# Antibody swaps against the malonate decarboxylase acyl carrier protein

Our target was the acyl carrier subunit of malonate decarboxylase from Pseudomonadota. Its binding site spanned two helical stretches and nearby loops.

Target: MALHQISHHFSGKSDRTSLPQTVHCGIVGSGDLEVLLEPKDLAGGIDISICTPVTGFDAIWEIVLTRFLDNGPLGDMQVSINDNNATPAVVALRLQQALQQAMPGENHHE

Starting antibody Fv: VH: EVQLVESGGGLVQPGGSLRLSCAASGFIFILDDIHWVRQSPGKGLEWVARILLIANYKRYADSVKGRFTISADTSKNTAYLQMNSLRAEDTAIYYCSRVGFDGFGELDYWGQGTLVTVSS VL: DIQMTQSPILLSASVGDRVTITCRASQDIESRLAWYQQRTNGSPRLLIYSASSLQSGVPSRFSGSRSGTDFTLTISSLQPEDIADYYCQQYYSLSYTFGAGTKVEIK

This is the structural model for those sequences.
């Protein structure tokens, strides 16, 4: 059983909101993942660290991470992901749940 | 097999209200981003609003901010655009479109559009 | 707002011609640009995403390229069914913007 580390970085964009507080969601169960978002001063950027047992899916990770993090509403955060064979749909679900928790009911409409 | 079908367009007086619907099928509606884009002879294509359903993140063009509200009913796989305080310049064909959860941000499927006419 | 300046507004060409439409962004948008085709009485149809990636089902005569903030849509050999309006669109910002469009017609 081998775990692999993937690191990624997205540059800051001016129309993003800095992550206001630490957010945690998900669990490391079969076919699921755990997501941790922590505030970090990155000039609007995002640092990403993924621990996963899966190899050969780097392009799929890049697509989903780009979709919800780079093209998402937040910046200035460290994203830590512990994956246990989640599908792209489950990754998308957990990333959106983390975003929802980061923006609880106020200024979602901006 | 992805389909987006807009409805609810019509003739309305300035200052009036109208609600558009976008019925979706053939994809996992809740994971995607839904957009409204309008088209008029004077302004061409103009992005209006977006909603990211699970995150409940919404964003509006400056021209409609405060007057239009985007929403969705996930049990019906339907997005809505509530348009209030309508003006003549809101006259357009309104399209709904989506960004797939596995896309990069491009609008890959579009409905056929619904016409909104704001006239005295 | 990111402005997308599209040219030409009107392009007339013969069947078989190579045609080029350009789009310039008012700031760096990386490669976050799409091209759409809209035929008369039709809805927009995605042709190109990420500046140069061809959407599935789009003929290979269509291609896209980027040089800094200048983006190009090329039709290598114009066909009668390519009569349409063409739009560029940036998705670098959370608020999307479109170019004003190019009408392509055949002489």
């Amino acid at each position: 059983m081998a775990l692999h580390q993937i690191s990624h970085h997205f540059s800051g964009k001016s129309d993003r909101t800095s992550l206001p507080q630490t957010v945690h969601c998900g669990i490391v169960g079969s076919g699921d993942l755990e997501v941790l978002l922590e505030p970090k001063d990155l000039a609007g950027g995002i640092d990403i660290s993924i621990c996963t047992p899966v190899t050969g899916f780097d392009a799929i990770w890049e697509i989903v991470l780009t979709r919800f993090l780079d093209n998402g509403p937040l910046g200035d955060m460290q994203v830590s992901i512990n994956d246990n064979n989640a599908t792209p749909a489950v990754v998308a679900l957990r990333l959106q749940q983390a975003l929802q928790q980061a923006m609880p009911g106020e200024n979602h409409h901006e | 097999e992805v389909q987006l079908v807009e409805s609810g367009g019509g003739l309305v007086q300035p200052g009036g209200s109208l609600r558009l619907s976008c019925a979706a099928s053939g994809f996992i509606f809740i994971l995607d981003d839904i957009h409204w884009v309008r088209q008029s002879p004077g302004k061409g294509l103009e992005w209006v609003a977006r909603i990211l359903l699970i995150a409940n993140y919404k964003r509006y063009a400056d021209s409609v901010k405060g007057r239009f509200t985007i929403s969705a009913d996930t049990s019906k796989n339907t997005a809505y655009l509530q348009m209030n305080s309508l003006r003549a310049e809101d006259t357009a064909i309104y399209y709904c479109s989506r960004v797939g959860f596995d896309g990069f941000g491009e609008l890959d499927y579009w409905g056929q559009g619904t016409l909104v006419t704001v006239s005295s | 707002d990111i402005q997308m300046t599209q040219s030409p507004i009107l392009l007339s060409a013969s069947v078989g011609d190579r045609v080029t439409i350009t789009c310039r962004a008012s700031q760096d948008i990386e490669s976050r640009l799409a091209w759409y085709q809209q035929r008369t009485n039709g809805s927009p149809r995605l042709l190109i995403y990420s500046a140069s990636s061809l959407q599935s089902g789009v003929p290979s005569r269509f291609s896209g390229s980027r040089s800094g903030t200048d983006f190009t849509l090329t039709i290598s050999s114009l066909q009668p069914e390519d009569i349409a309006d063409y739009y560029c669109q940036q998705y670098y910002s959370l608020s999307y913007t479109f170019g004003a469009g190019t009408k392509v017609e055949i002489k």

None of these antibodies was made or assayed, so every structure and outcome is a prediction. Numbering is sequential along each chain; binder residues carry VH or VL, and unprefixed residues are the target's.

The site offered nonpolar surface at I63, F68, P88, A89, A92 and L93, alongside polar R67, D70, N71 and Q96. VH covered most of it, while VL reached the loop bearing K13, D15 and R16. Each variant was built on the best design so far, the template.

## VH L52Y, VH N56G and VH K58P

With these three CDR-H2 swaps, predicted binding was far weaker, and the template stayed. VH L52 had rested against F68, and the backbone of VH K58 had hydrogen-bonded to H108. Tyrosine adds bulk and proline constrains the backbone, but no reliable binding arrangement emerged to show what mattered.

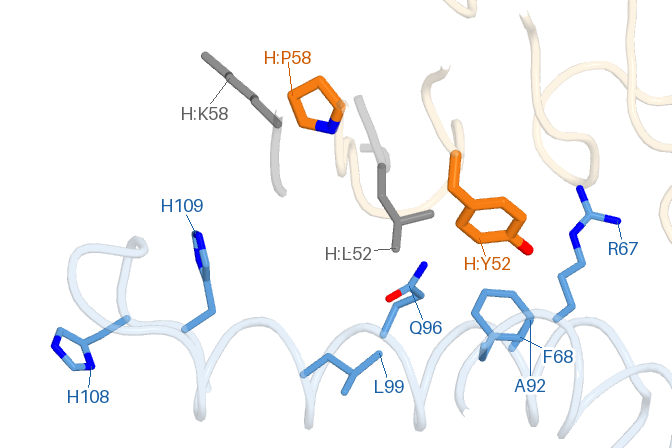
VH L52Y and VH K58P near F68, H108 and H109, with old side chains gray, new ones orange and target residues blue. Dashes in these pictures mark polar contacts in a single prediction; the text follows the consensus of the predictions, so the two can differ.

## VH Y57W and VL R32H

This pair was expected to enhance affinity and entered the template. Like the tyrosine, VH W57 lay against P73, M103 and H108, though it lost E110. VL H32 traded a salt bridge to D70 for a hydrogen bond and gave up N71, but removed a positive charge near K13. Elsewhere, VH I54 gained L93, while VH K58 released H108 and H109. The broader ring or reduced repulsion may have helped.

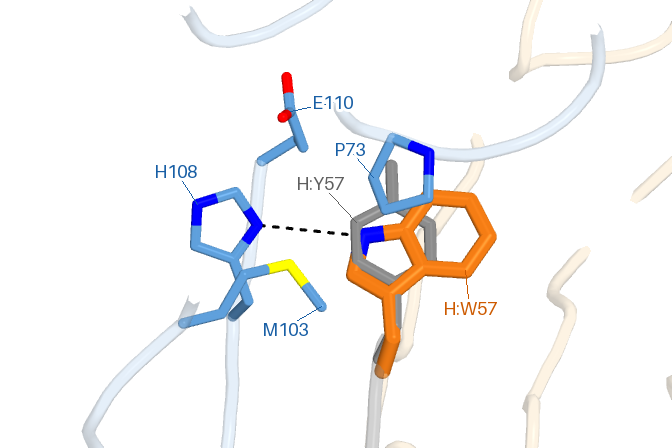
VH Y57W beside P73, M103, H108 and E110.

## VH D33E and VL L94S

Together, these swaps underperformed badly in silico and were dropped. VH D33 had formed a salt bridge with R67, while VL L94 had nestled among D15, R16 and P73. The variant could not be placed reliably, so lost packing from the smaller serine was only a possible cause.

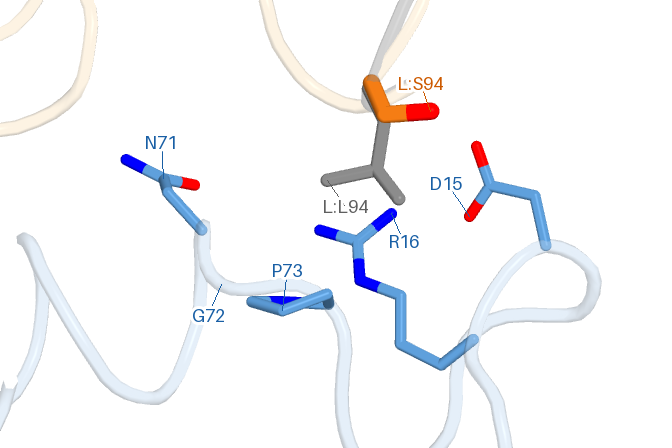
VL L94S, overlaid on the template's pose, near D15, R16 and P73.

## VH I30L and VL L94S

Pairing the same serine with VH I30L also gave far weaker predicted binding, with no dependable pose. VH I30 had only grazed Q96, so suspicion fell on the shared VL swap, although it was never tried alone.

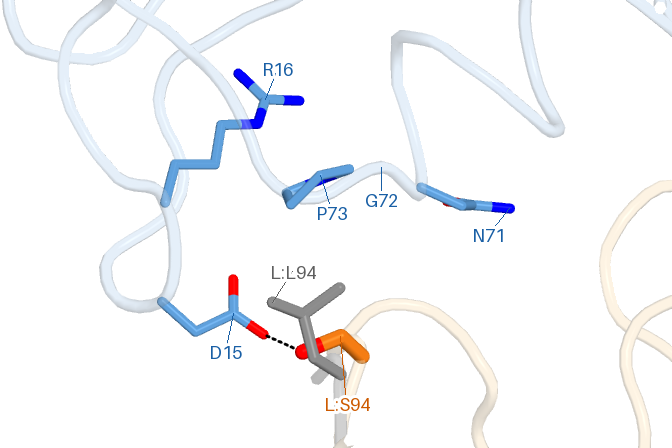
VL L94S among D15, R16, N71, G72 and P73.

## VH D33E, VH I54L and VH N56G

This variant outperformed the template in silico and replaced it. VH E33 preserved the R67 salt bridge, further implicating serine in the earlier losses. VH L54 kept L93 and Q96, left Q97 and added a backbone hydrogen bond to Q100, while VH G56 remained peripheral. Nearby, VH L52 gained contact with Q96, and VH A55 with Q100. The loop seemingly fitted this helix better, though no single swap could take the credit.

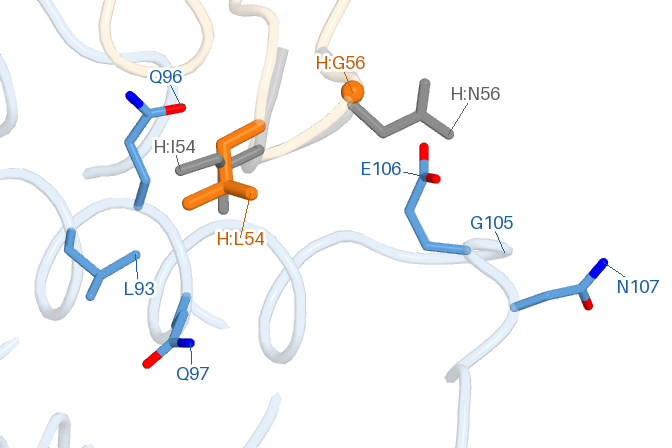
VH I54L and VH N56G with L93, Q96, Q97 and E106.

## VH F101N, VH G103W and VH F104N

These CDR-H3 swaps were expected to reduce affinity sharply and were discarded. VH F101 had covered F68, P88, A89 and A92, and VH F104 had covered I63 and T66. The asparagines lost that packing. VH W103 reached V64, R67, F68 and A92, but one new aromatic side chain apparently could not replace two.

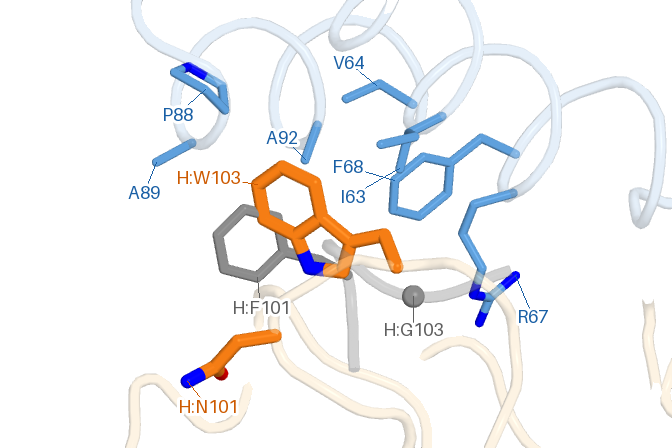
VH G103W and VH F101N near V64, R67, F68 and A92.

## VH F101Y and VH G103Y

Two tyrosines left predicted binding about the same, and the template was retained. VH Y101 kept P88, A89 and A92 while exchanging F68 for V64; VH Y103, like the glycine, merely brushed the target. Elsewhere, hydrogen bonds were gained at N71 and lost at Q96. Keeping an aromatic ring probably preserved the useful packing.

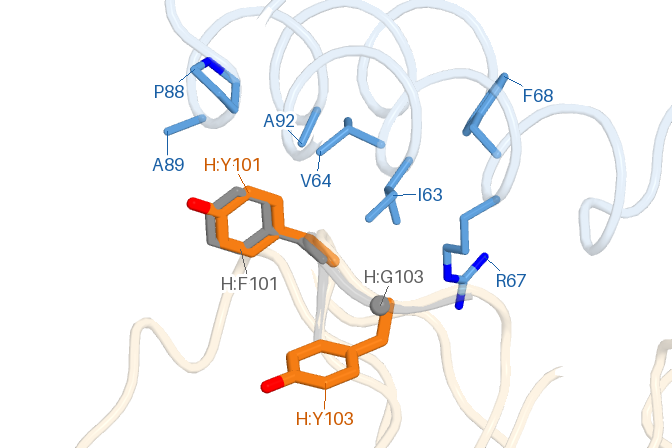
VH F101Y and VH G103Y near V64, F68, P88, A89 and A92.

## VH L52V and VH L54I

This variant was expected to be a much weaker binder and was set aside. The leucines had contacted F68, L93 and Q96, and no trustworthy complex showed their replacements. Since VH I54 had served in earlier templates, the shorter valine, or the combination, seemed the likelier problem.

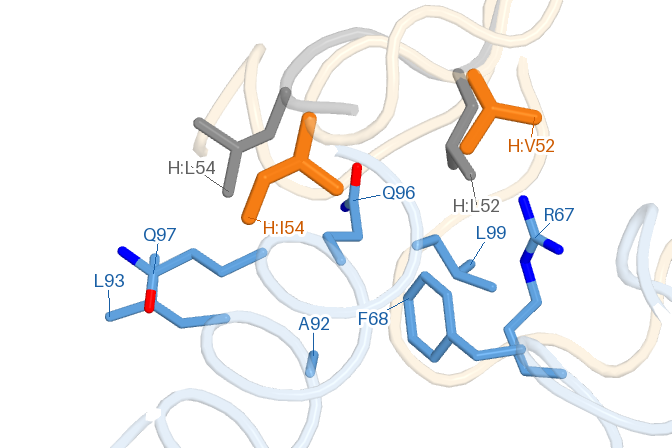
VH L54I and VH L52V, overlaid on the template's pose, near F68, L93 and Q96.

## VH L52V, VL E30Y and VL L94D

Predicted binding fell steeply with this trio, leaving the template unchanged. Replacing VL E30 removed a negative charge near D70, but VL D94 introduced one where leucine had touched D15, and VH V52 shortened a side chain facing F68. Without a credible pose, the cause remained uncertain.

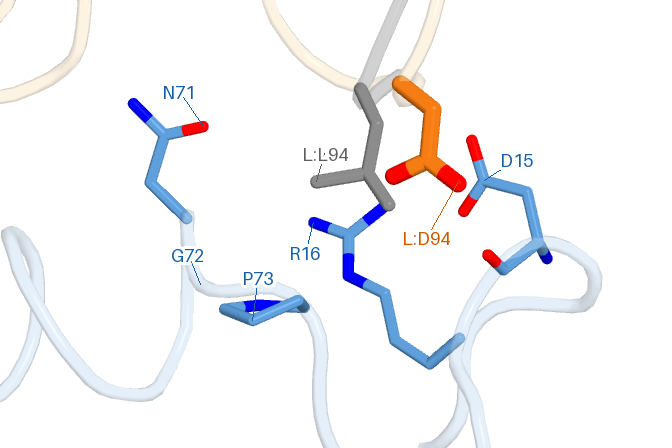
VL L94D, overlaid on the template's pose, beside D15, R16 and P73.

## VH L52H and VH G105N

These swaps greatly underperformed in silico and were not kept. VH H52 still met F68 and Q96, and VH N105 added a hydrogen bond to R67. However, VH L54 lost L93, and backbone hydrogen bonds from VH A55 to Q96 and VH F104 to N71 disappeared. The local gain may have come at its neighbours' expense.

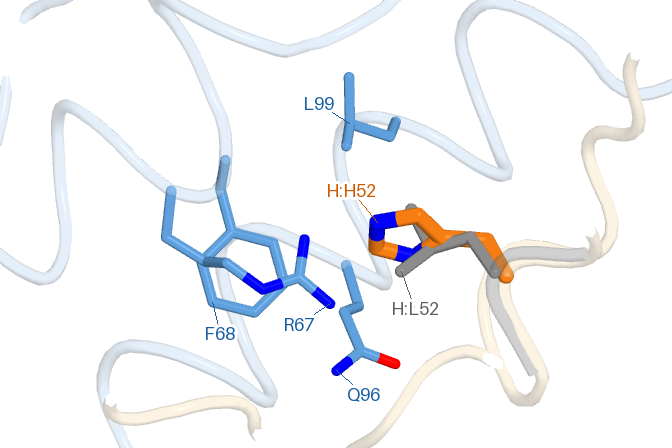
VH L52H with R67, F68, Q96 and L99.

## VH L54I and VH V99L

This combination was expected to reduce affinity greatly, so the template stood. VH V99 had sat against R67, and VH L54 against L93 and Q96. Leucine might have crowded R67, or isoleucine might have suited the revised loop poorly, but the modelled complex was too uncertain to tell.

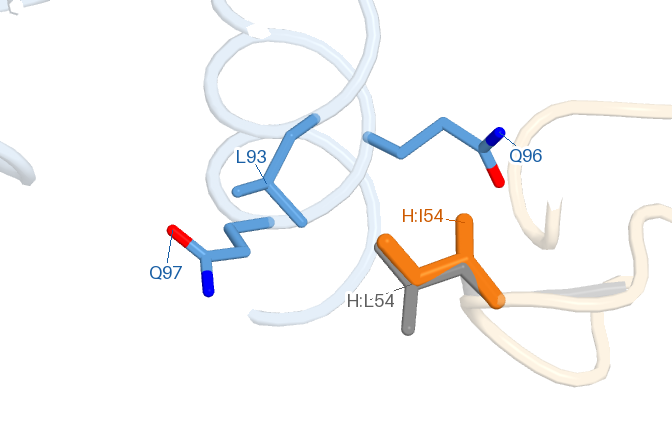
VH L54I, overlaid on the template's pose, near L93, Q96 and Q97.

## VH G103L, VL S93E and VL L94F

Here predicted binding was weaker, and the swaps were dropped. VL E93 lost serine's hydrogen bond to D15, while VL F94 lay against N71 and G72 instead of D15, R16 and P73. New bonds from VH L103 to R67 and VH R59 to D15 apparently did not compensate.

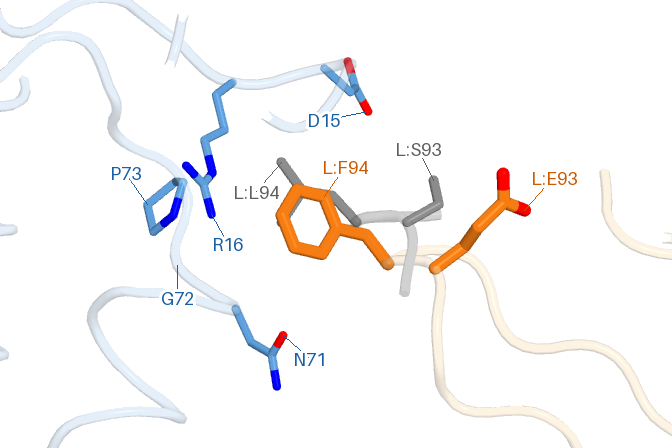
VL L94F and VL S93E among D15, R16, N71, G72 and P73.

## VH F101E and VL H32G

These swaps produced what was expected to be a far weaker binder, and neither was kept. VL H32 had only skimmed K13 and D70 in this template, whereas VH F101 had occupied a nonpolar patch. Burying a charge there was plausibly costly, though no reliable pose supported that reading.

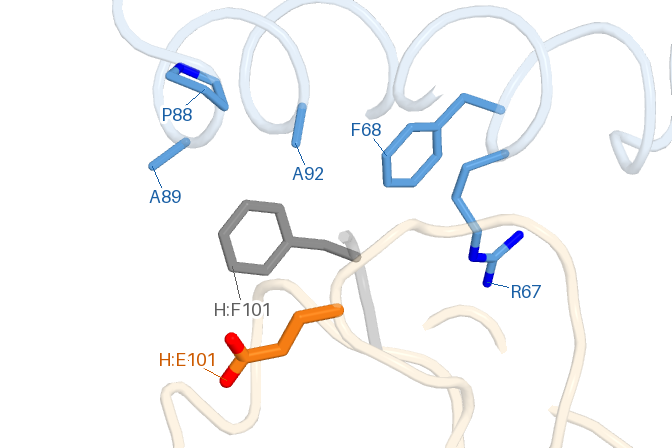
VH F101E, overlaid on the template's pose, near F68, P88, A89 and A92.

## VH L31R, VH L52G and VH D102Y

In silico, this variant underperformed by a wide margin and was rejected. VH R31 lost leucine's packing against A89 and L93, and VH G52 made no lasting contact. VH Y102 reached P88, but the antibody shifted, and VH L54 lost L93 and its hydrogen bond to Q96. The two replaced leucines had probably helped seat the binder.

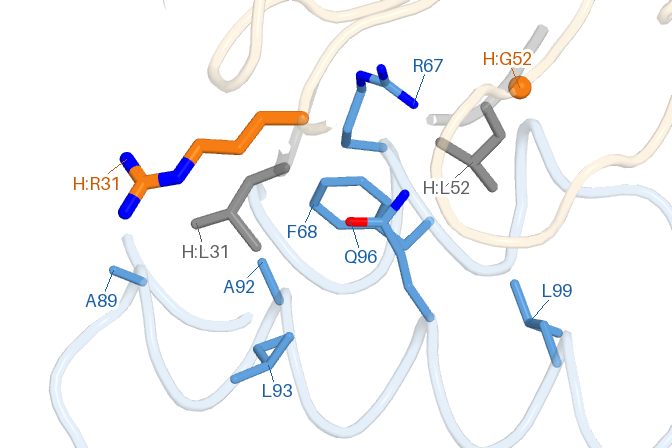
VH L31R and VH L52G near F68, A89, L93 and Q96.

## VH L54T, VL Y91I and VL L94A

With these swaps, predicted binding was much weaker, and the template remained. VH T54 and VL A94 kept their backbone hydrogen bonds, but the former lost packing against L93, and the latter against D15, R16 and P73. VL I91 stayed marginal, and VL S93 lost its bond to D15. Backbone bonds seemed insufficient without the leucines' bulk.

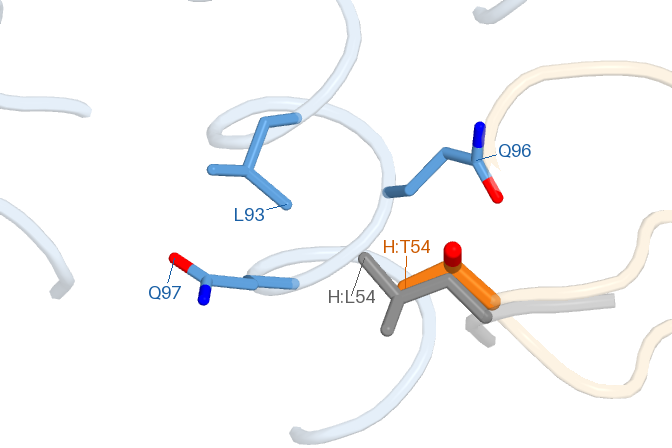
VH L54T beside L93, Q96 and Q97.

## What the predictions favored

The best design carried VH D33E, VH I54L, VH N56G, VH Y57W and VL R32H, and its predicted binding was far stronger than the starting antibody's.

Final design: VH: EVQLVESGGGLVQPGGSLRLSCAASGFIFILDEIHWVRQSPGKGLEWVARILLLAGWKRYADSVKGRFTISADTSKNTAYLQMNSLRAEDTAIYYCSRVGFDGFGELDYWGQGTLVTVSS VL: DIQMTQSPILLSASVGDRVTITCRASQDIESHLAWYQQRTNGSPRLLIYSASSLQSGVPSRFSGSRSGTDFTLTISSLQPEDIADYYCQQYYSLSYTFGAGTKVEIK

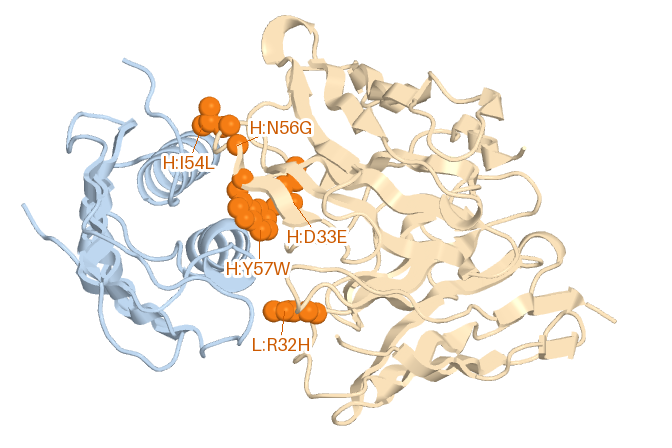
The final complex, with the target pale blue, the binder pale orange and side chains differing from the start as orange spheres.

The predictions favored leucines along the helices: VH L31 at A89 and L93, VH L52 at F68 and Q96, and VH L54 at L93 and Q96. Another leucine, VL L94, bridged D15, R16 and P73. Aromatic rings completed the packing, with VH F101 over F68, P88, A89 and A92, where tyrosine also seemed tolerated, VH F104 at I63 and T66, and VH W57 at P73 and M103.

The favored polar contacts were an acid at VH position 33 facing R67, VL S93 facing D15, and backbone hydrogen bonds to D15, R67, N71, Q96 and Q100.

Because swaps always came in groups, these preferences were inferences. On that evidence, the changes to avoid were shrinking or charging the interface leucines, replacing the CDR-H3 rings with small polar or acidic side chains, and adding contacts at the cost of established packing.